The target is a CSN8/PSMD8/EIF3K domain-containing protein from Mucor, or possibly one domain of it: MQKRVKFKSFAYMATEFSVKDYTSANVYYTTLNIVFECCYNENLIKATQRITCLDTNTHEYRFVKQLTKAISSENSLLFFQLYHHNPYPAFRSVMDHYTDRIRIQAIARMRKAYLSASISWVGKWLDITHDNNAVLSELNRLVKPSCIKNVDYERQLVYFSKR

The starting design is an 87-residue minibinder: MKSIEETKRFFVKFIDVLEEYYKDDKPLMLFGLIFALELIVPLTDRGEEAKKILERYMKNYNNGFTFEDFLKEVKELKEEIEKEVES

A model of the two together, with the target as the first chain:
Amino acid sequence: MQKRVKFKSFAYMATEFSVKDYTSANVYYTTLNIVFECCYNENLIKATQRITCLDTNTHEYRFVKQLTKAISSENSLLFFQLYHHNPYPAFRSVMDHYTDRIRIQAIARMRKAYLSASISWVGKWLDITHDNNAVLSELNRLVKPSCIKNVDYERQLVYFSKR
Amino acid sequence: MKSIEETKRFFVKFIDVLEEYYKDDKPLMLFGLIFALELIVPLTDRGEEAKKILERYMKNYNNGFTFEDFLKEVKELKEEIEKEVES
Repeated sequence: MQKRVKFKSFAYMATEFSVKDYTSANVYYTTLNIVFECCYNENLIKATQRITCLDTNTHEYRFVKQLTKAISSENSLLFFQLYHHNPYPAFRSVMDHYTDRIRIQAIARMRKAYLSASISWVGKWLDITHDNNAVLSELNRLVKPSCIKNVDYERQLVYFSKR
Repeated sequence: MKSIEETKRFFVKFIDVLEEYYKDDKPLMLFGLIFALELIVPLTDRGEEAKKILERYMKNYNNGFTFEDFLKEVKELKEEIEKEVES
């Protein structure tokens, strides 16, 4: 939707903007569109194609390259590192729409790799630290009860069902 | 996957985030508002209103219609949508 002519018209309307402010806002808008495509629309191909519109020497380019890599590789740790250390705070609002998907993927990977895992280890992959009850609540929300065999509260372990 | 109601909640929250972090940065605020009207709201049943708000600003910014007027119209739309998802 953002055509070069339309974008220039908006920048002109904001006559208080310096050339530097306009350049930064243009990168911001383009990057936000890319985040929207991969996280809200879940269209990784279109997001990757739009990355070519960014100057490769920008933090924004590096951010979205890593974001699309995290999504394509189902890497929840990288996804949440980017979630917390992004160049624009508003990106978290858009990325929030992908957190359930990346968390479900992380749980599926843990189920394949482990018979059991500490609640805190599960929390690390789900980006839920220092609150084991929150980790268990999120597990119950995200996956079917049949995916979790039981919870050992004394040892603070989650046992995964292999069925 | 994403319902109209979910998209409306996203729009409301997104505007709140813009106001929290970018209220003193007109360039980023403006482009965030444009993003919301062009990409978020059109996925709801309020897309025509978003189009009209954006077109009004485009047509009248050099004829007395200010950024503050534009922001006011977007916030009015946000308030209407917020009531729709709260009821």

The site is mostly helical and rich in aromatic residues. The binder's first helix lies against target L32, F36, Y40 and the stretch from P89 to H97. Its second helix runs from target F17 past Y28 and Y29 to F36, and its third helix and the following loop reach target Y12 and M13.

All structures and effects described here are computed, not measured. Each candidate is made from and compared with the baseline, the best design so far.

## Candidate 1

What does K13->M + L28->A do, in the binder's first and second helices?

Prediction: The candidate ranks far lower, with no reliable bound structure. In the baseline, binder K13 forms a salt bridge with target D96, and L28 rests against target A25 and Y28. Methionine lacks the charge and alanine the reach, so either loss could matter.

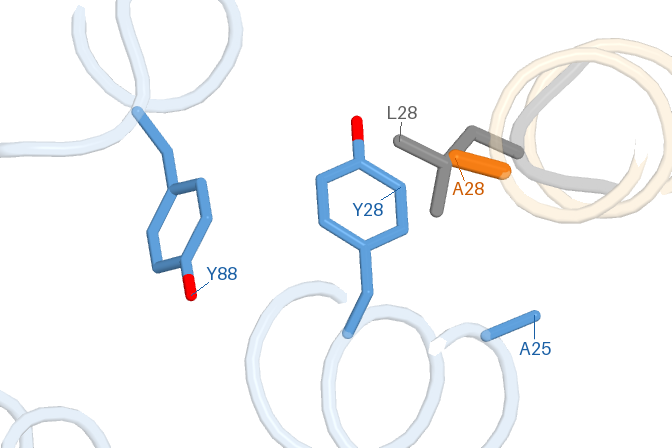
Binder L28->A near target A25, Y28 and Y88, with the old side chain gray, the new one orange and target residues blue. Only one of the repeated predictions is pictured each time, with dashes for its possible hydrogen bonds; the text counts only contacts that most of the models share.

## Candidate 2

How does K2->V + G32->F fare, in the opening loop and second helix?

Prediction: It ranks worse. Binder V2 still touches target Y40 but loses lysine's salt bridge to E42. Where glycine only grazed target Y28, binder F32 meets Y28, L32 and A90, while binder Y22 loses contact with Y28. The lost charge or crowding by the new ring may be responsible.

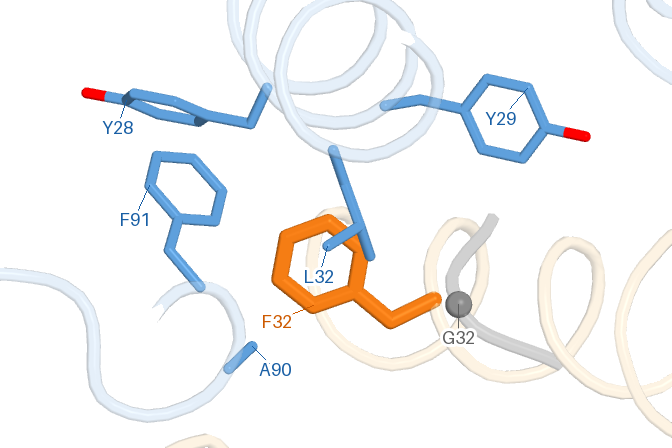
Binder G32->F among target Y28, L32 and A90.

## Candidate 3

What follows from L28->P + Y61->K, in the second helix and the loop after the third?

Prediction: The calculation strongly disfavors the pair and finds no dependable placement. The changes remove the leucine lying against target A25 and Y28 and the ring lying against target Y12 and M13. Proline can also distort a helix, though its effect is not isolated here.

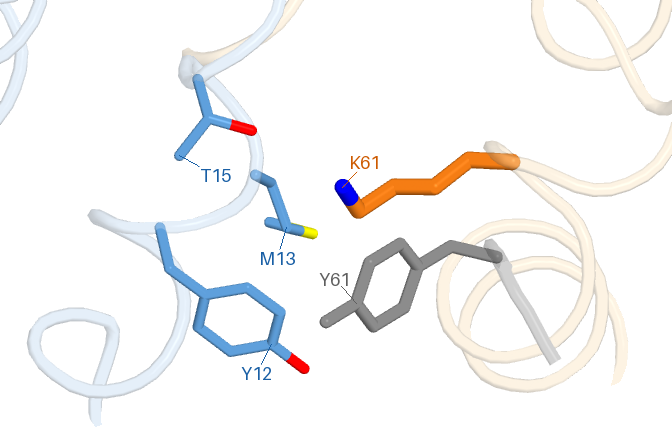
Binder Y61->K beside target Y12, M13 and T15.

## Candidate 4

What is the effect of L39->F in the second helix?

Prediction: The ranking is about the same, and the baseline stays. Phenylalanine keeps leucine's contacts with target N33 and F36 and adds Y29. There seems to be room for a ring, but no reward for it.

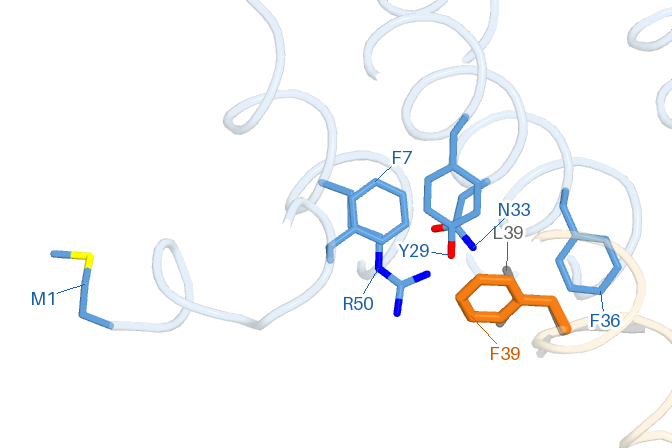
Binder L39->F near target Y29, N33 and F36.

## Candidate 5

How does E6->P + I34->L compare, in the first and second helices?

Prediction: A much weaker binder is expected, and its position on the target is uncertain. In the baseline, binder E6 only brushes target H97, and I34 leans on target F10. Proline may disturb the first helix, or leucine's different branching may fit poorly.

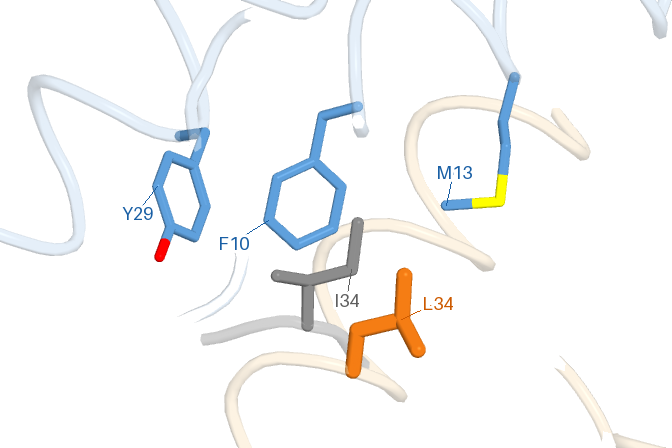
Binder I34->L near target F10, M13 and Y29.

## Candidate 6

What happens with Y61->R, in the loop after the third helix?

Prediction: The modelled interaction gets stronger, and this candidate becomes the baseline. Tyrosine lay against target Y12 and M13, whereas arginine hydrogen-bonds to the backbone of target A11 and touches A14. Binder E38 gains a salt bridge to target K8, and binder N62 a hydrogen bond to the target T15 backbone. These polar links plausibly outweigh the contacts that binder I34 and M58 lose with target F10.

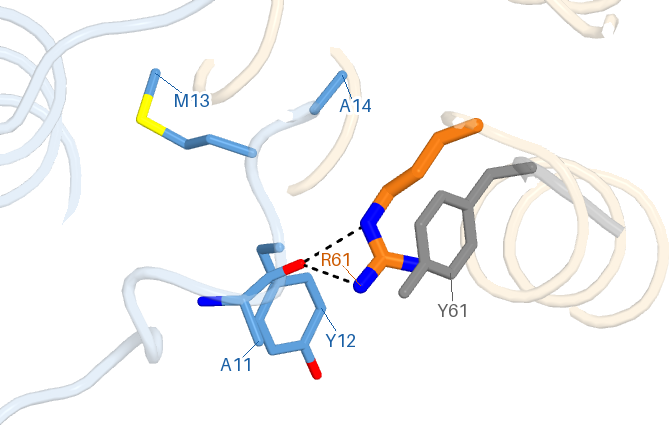
Binder Y61->R beside target A11, Y12, M13 and A14.

## Candidate 7

What does L39->R do in the second helix?

Prediction: The rank hardly moves, so the baseline is kept. Arginine lies against target F36 as leucine did, probably using its hydrocarbon stem. The links from binder E38 to target K8 and from binder N62 to target T15 disappear, suggesting that neither is essential.

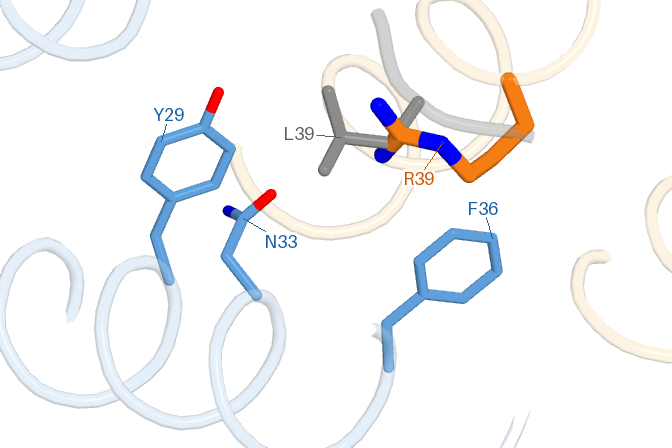
Binder L39->R near target Y29, N33 and F36.

## Candidate 8

How does Y21->D fare at the end of the first helix?

Prediction: It ranks lower. Aspartate still touches target P89, but a small charged group is probably a poorer partner for proline than a flat aromatic ring. Farther away, binder R61 loses its hydrogen bond to the backbone of target A11.

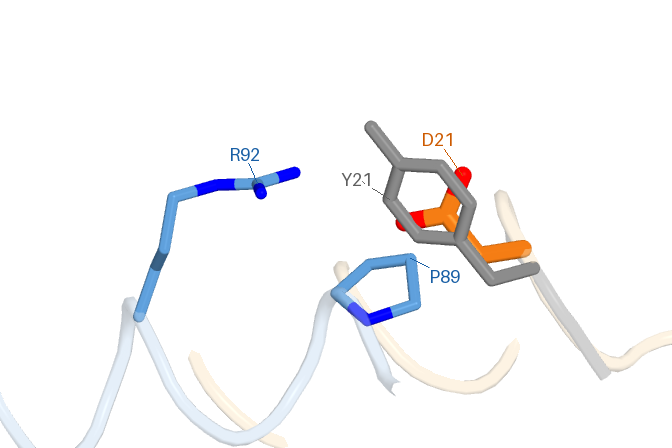
Binder Y21->D next to target P89 and R92.

## Candidate 9

What comes of K2->Y in the opening loop?

Prediction: This candidate ranks far worse. Tyrosine keeps lysine's contact with target Y40 and its hydrogen bond to the H97 backbone, and also lies against H97. These contacts do not explain the drop. Losing a positive charge near target E42 might contribute, although this baseline shows no salt bridge there.

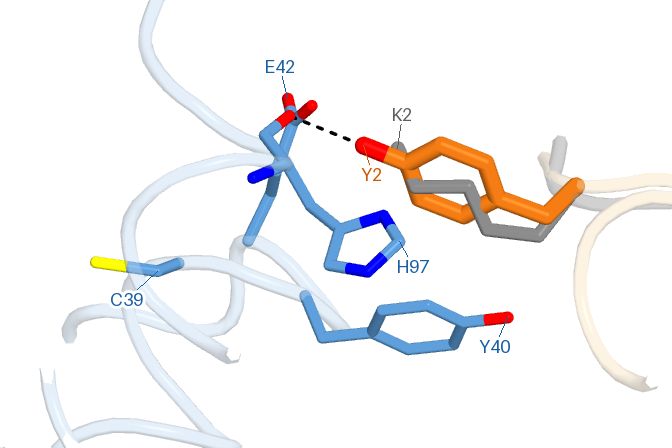
Binder K2->Y near target Y40, E42 and H97.

## Candidate 10

What is the effect of F31->A + L39->F, both in the second helix?

Prediction: The pair ranks about level with the baseline and is not kept. Binder F31 touched target K8, M13, Y22, A25, N26 and Y29, whereas alanine reaches only Y28. Binder F39 keeps target F36 and adds F7. Either that offsets the loss, or the ring at 31 matters less than its contacts suggest.

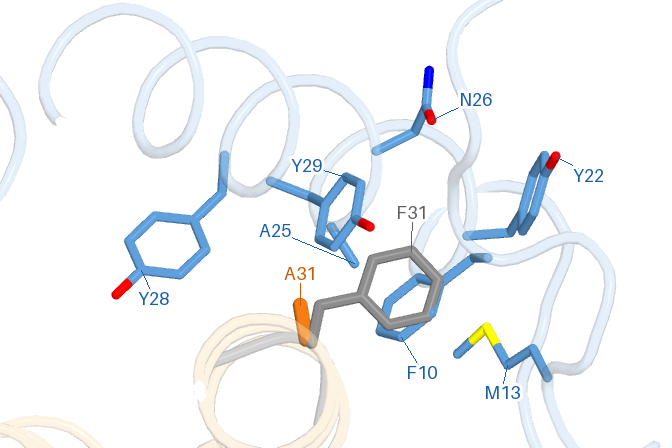
Binder F31->A near target M13, A25, Y28 and Y29.

## Candidate 11

How does L28->K compare, early in the second helix?

Prediction: The modelled interaction is essentially unchanged, and leucine stays. Lysine preserves the contacts with target Y28 and Y88 and trades A25 for a hydrogen bond to S24. Its long stem can apparently stand in for leucine, which the alanine and proline tried earlier may be unable to do.

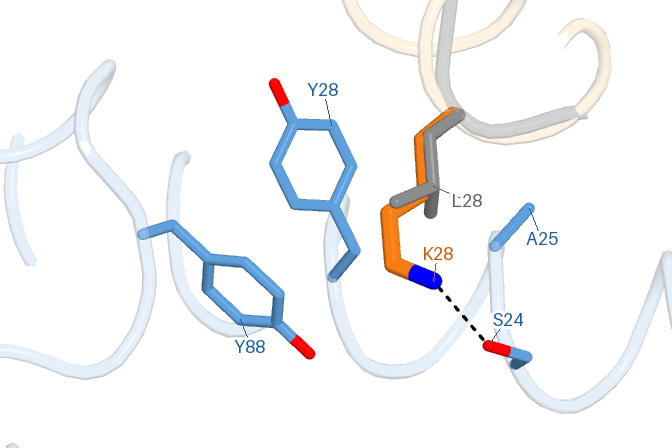
Binder L28->K among target S24, A25, Y28 and Y88.

## Candidate 12

What does Y22->F do in the loop between the first two helices?

Prediction: It is strongly disfavored by the calculation. The ring still meets target Y28 and Y88 but leaves P89 and A90, and binder R61 loses its bond to the target A11 backbone. Only a hydroxyl is removed, so that group may help position the ring, although it makes no hydrogen bond to the target in this baseline.

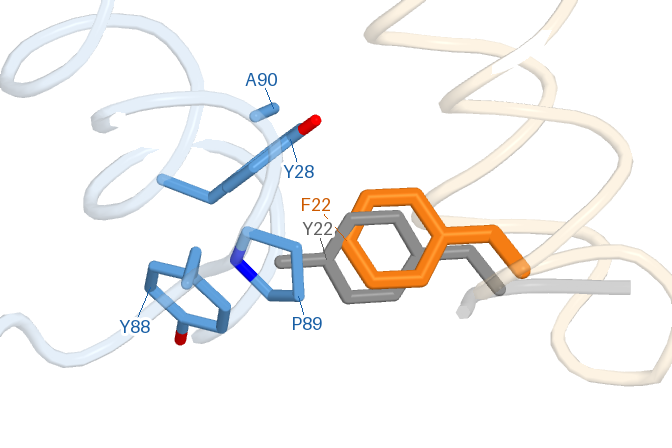
Binder Y22->F beside target Y28, Y88, P89 and A90.

## Candidate 13

What follows from F14->T in the middle of the first helix?

Prediction: The candidate ranks much lower and cannot be placed on the target with confidence. Binder F14 rests against target L32 in the baseline. Threonine is smaller, more polar and less suited to a helix, so it may weaken both this hydrophobic contact and the binder's own fold.

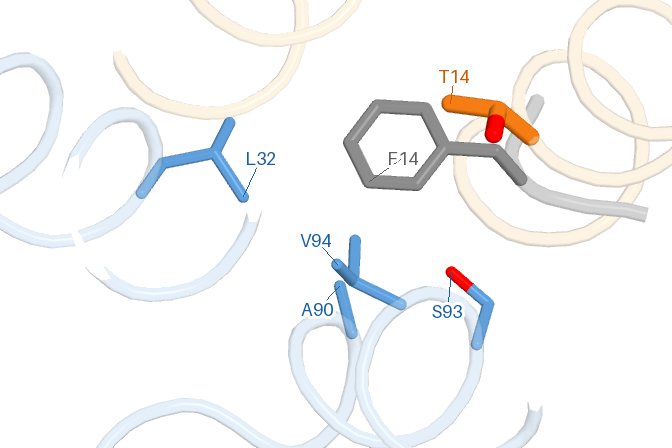
Binder F14->T near target L32, A90, S93 and V94.

## Candidate 14

How does K2->L + K13->I fare, in the opening loop and first helix?

Prediction: A far weaker binder is expected, with no trustworthy bound arrangement. In the baseline, binder K2 contacts target Y40 and the H97 backbone, while K13 pairs with target D96. Both positive charges are removed together, so their shares in the drop cannot be separated.

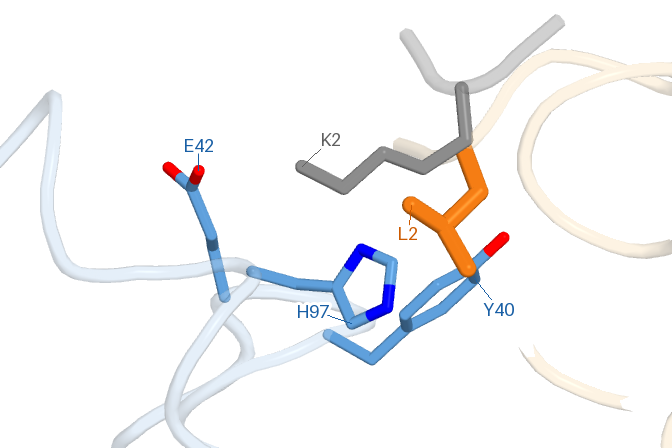
Binder K2->L, laid onto the baseline's pose, near target Y40, E42 and H97.

## Candidate 15

What happens with G32->S + F65->Y, in the second helix and a later loop?

Prediction: The pair ranks higher and becomes the baseline. Serine hydrogen-bonds to target Y28, which glycine only skimmed, and binder Y22 now bonds to Y28 as well. Binder F14 shifts from target L32 to A90. Neither residue at binder position 65 touches the target consistently. The bonds around target Y28 are a plausible explanation, but neither change is tested alone.

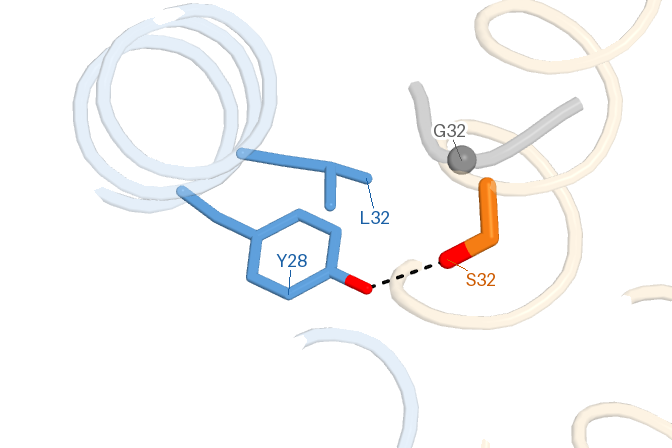
Binder G32->S beside target Y28 and L32.

## Candidate 16

What does E6->I do early in the first helix?

Prediction: The modelled interaction gets much weaker. Glutamate only grazed target Y40, and isoleucine only grazes H97. Yet the binder shifts, and its L30, F31 and I34 lose contact with target M13, F10 and Y29, respectively. The local contacts do not explain this, though isoleucine, like proline, may suit this part of the helix less well than glutamate.

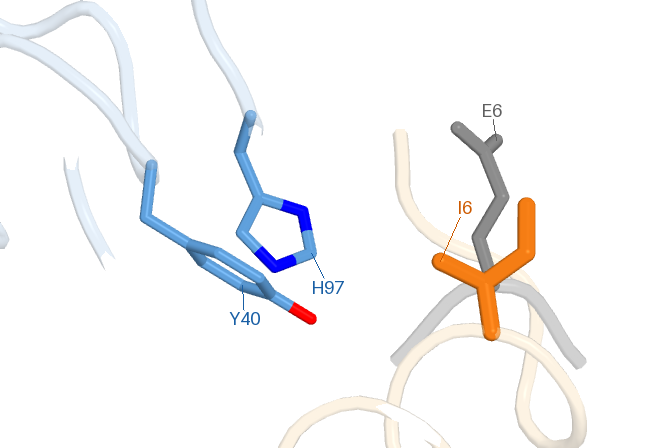
Binder E6->I near target Y40 and H97.

## Candidate 17

How does Y21->F + L39->R compare, in the first and second helices?

Prediction: It ranks about the same, leaving the baseline in place. Binder F21 keeps the contact with target P89, and R39 the contact with target F36. Given the result with aspartate, the ring at binder position 21 seems to matter more than its hydroxyl.

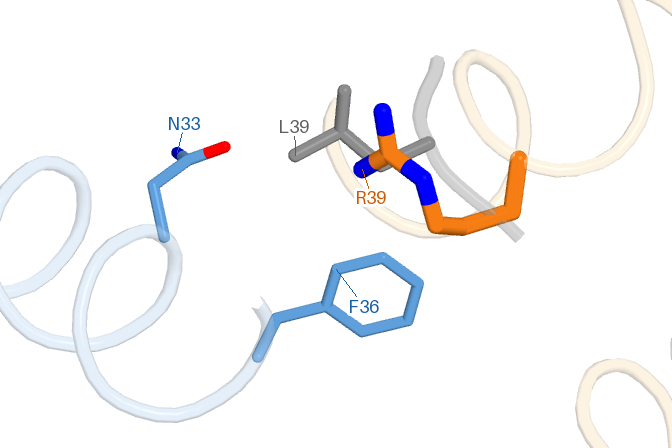
Binder L39->R beside target N33 and F36.

## Candidate 18

What is the effect of S32->W + E38->W, both in the second helix?

Prediction: The candidate ranks far worse, and no convincing complex emerges. In the baseline, binder S32 hydrogen-bonds to target Y28, and E38 to target S9 and Y29. Tryptophan is unlikely to reproduce these bonds, and its bulk at either position could hold the helix away from the target.

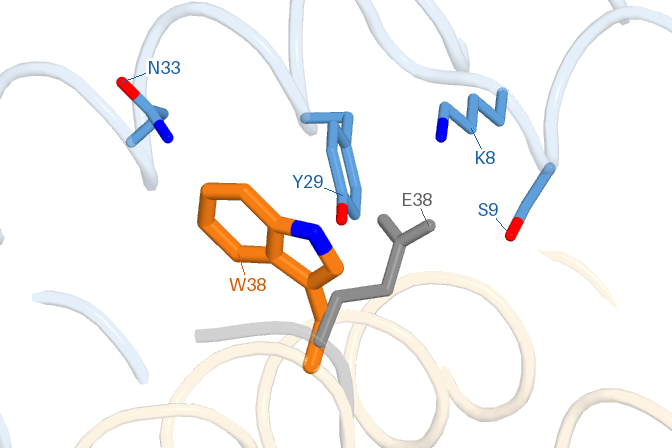
Binder E38->W, laid onto the baseline's pose, near target K8, S9, Y29 and N33.

## What the target wants

The best design is candidate 15, which carries Y61->R + G32->S + F65->Y and ranks far higher than the start, with a confidently predicted interface: MKSIEETKRFFVKFIDVLEEYYKDDKPLMLFSLIFALELIVPLTDRGEEAKKILERYMKNRNNGYTFEDFLKEVKELKEEIEKEVES

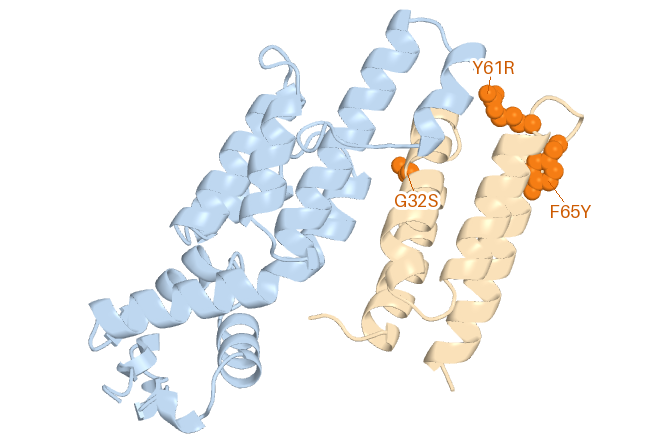
The final complex, with the target pale blue, the binder pale orange and the side chains that differ from the start shown as orange spheres.

The predictions favor a hydrophobic center supported by well-placed polar groups. Near target P89 and A90, they favor phenylalanine at binder position 14, an aromatic ring at 21 and tyrosine specifically at 22. Target Y28 appears to suit a small hydrogen-bonding residue at binder 32, with serine adopted alongside Y65, and leucine or lysine at 28. Arginine is favored at binder 61, where in the final model it bonds to the target Y12 backbone and T15 and forms a salt bridge with E16.

Binder F10 and F35 cover the hydrophobic patch around target F36, but neither is varied. Binder position 39 accepts leucine, phenylalanine or arginine, and even the widely connected F31 can become alanine when paired with F39.

The calculations argue for keeping binder K2 and E6, despite their modest contacts. On the weaker evidence of paired changes, they also favor keeping K13 and E38, and avoiding proline in the helices and bulky rings at position 32.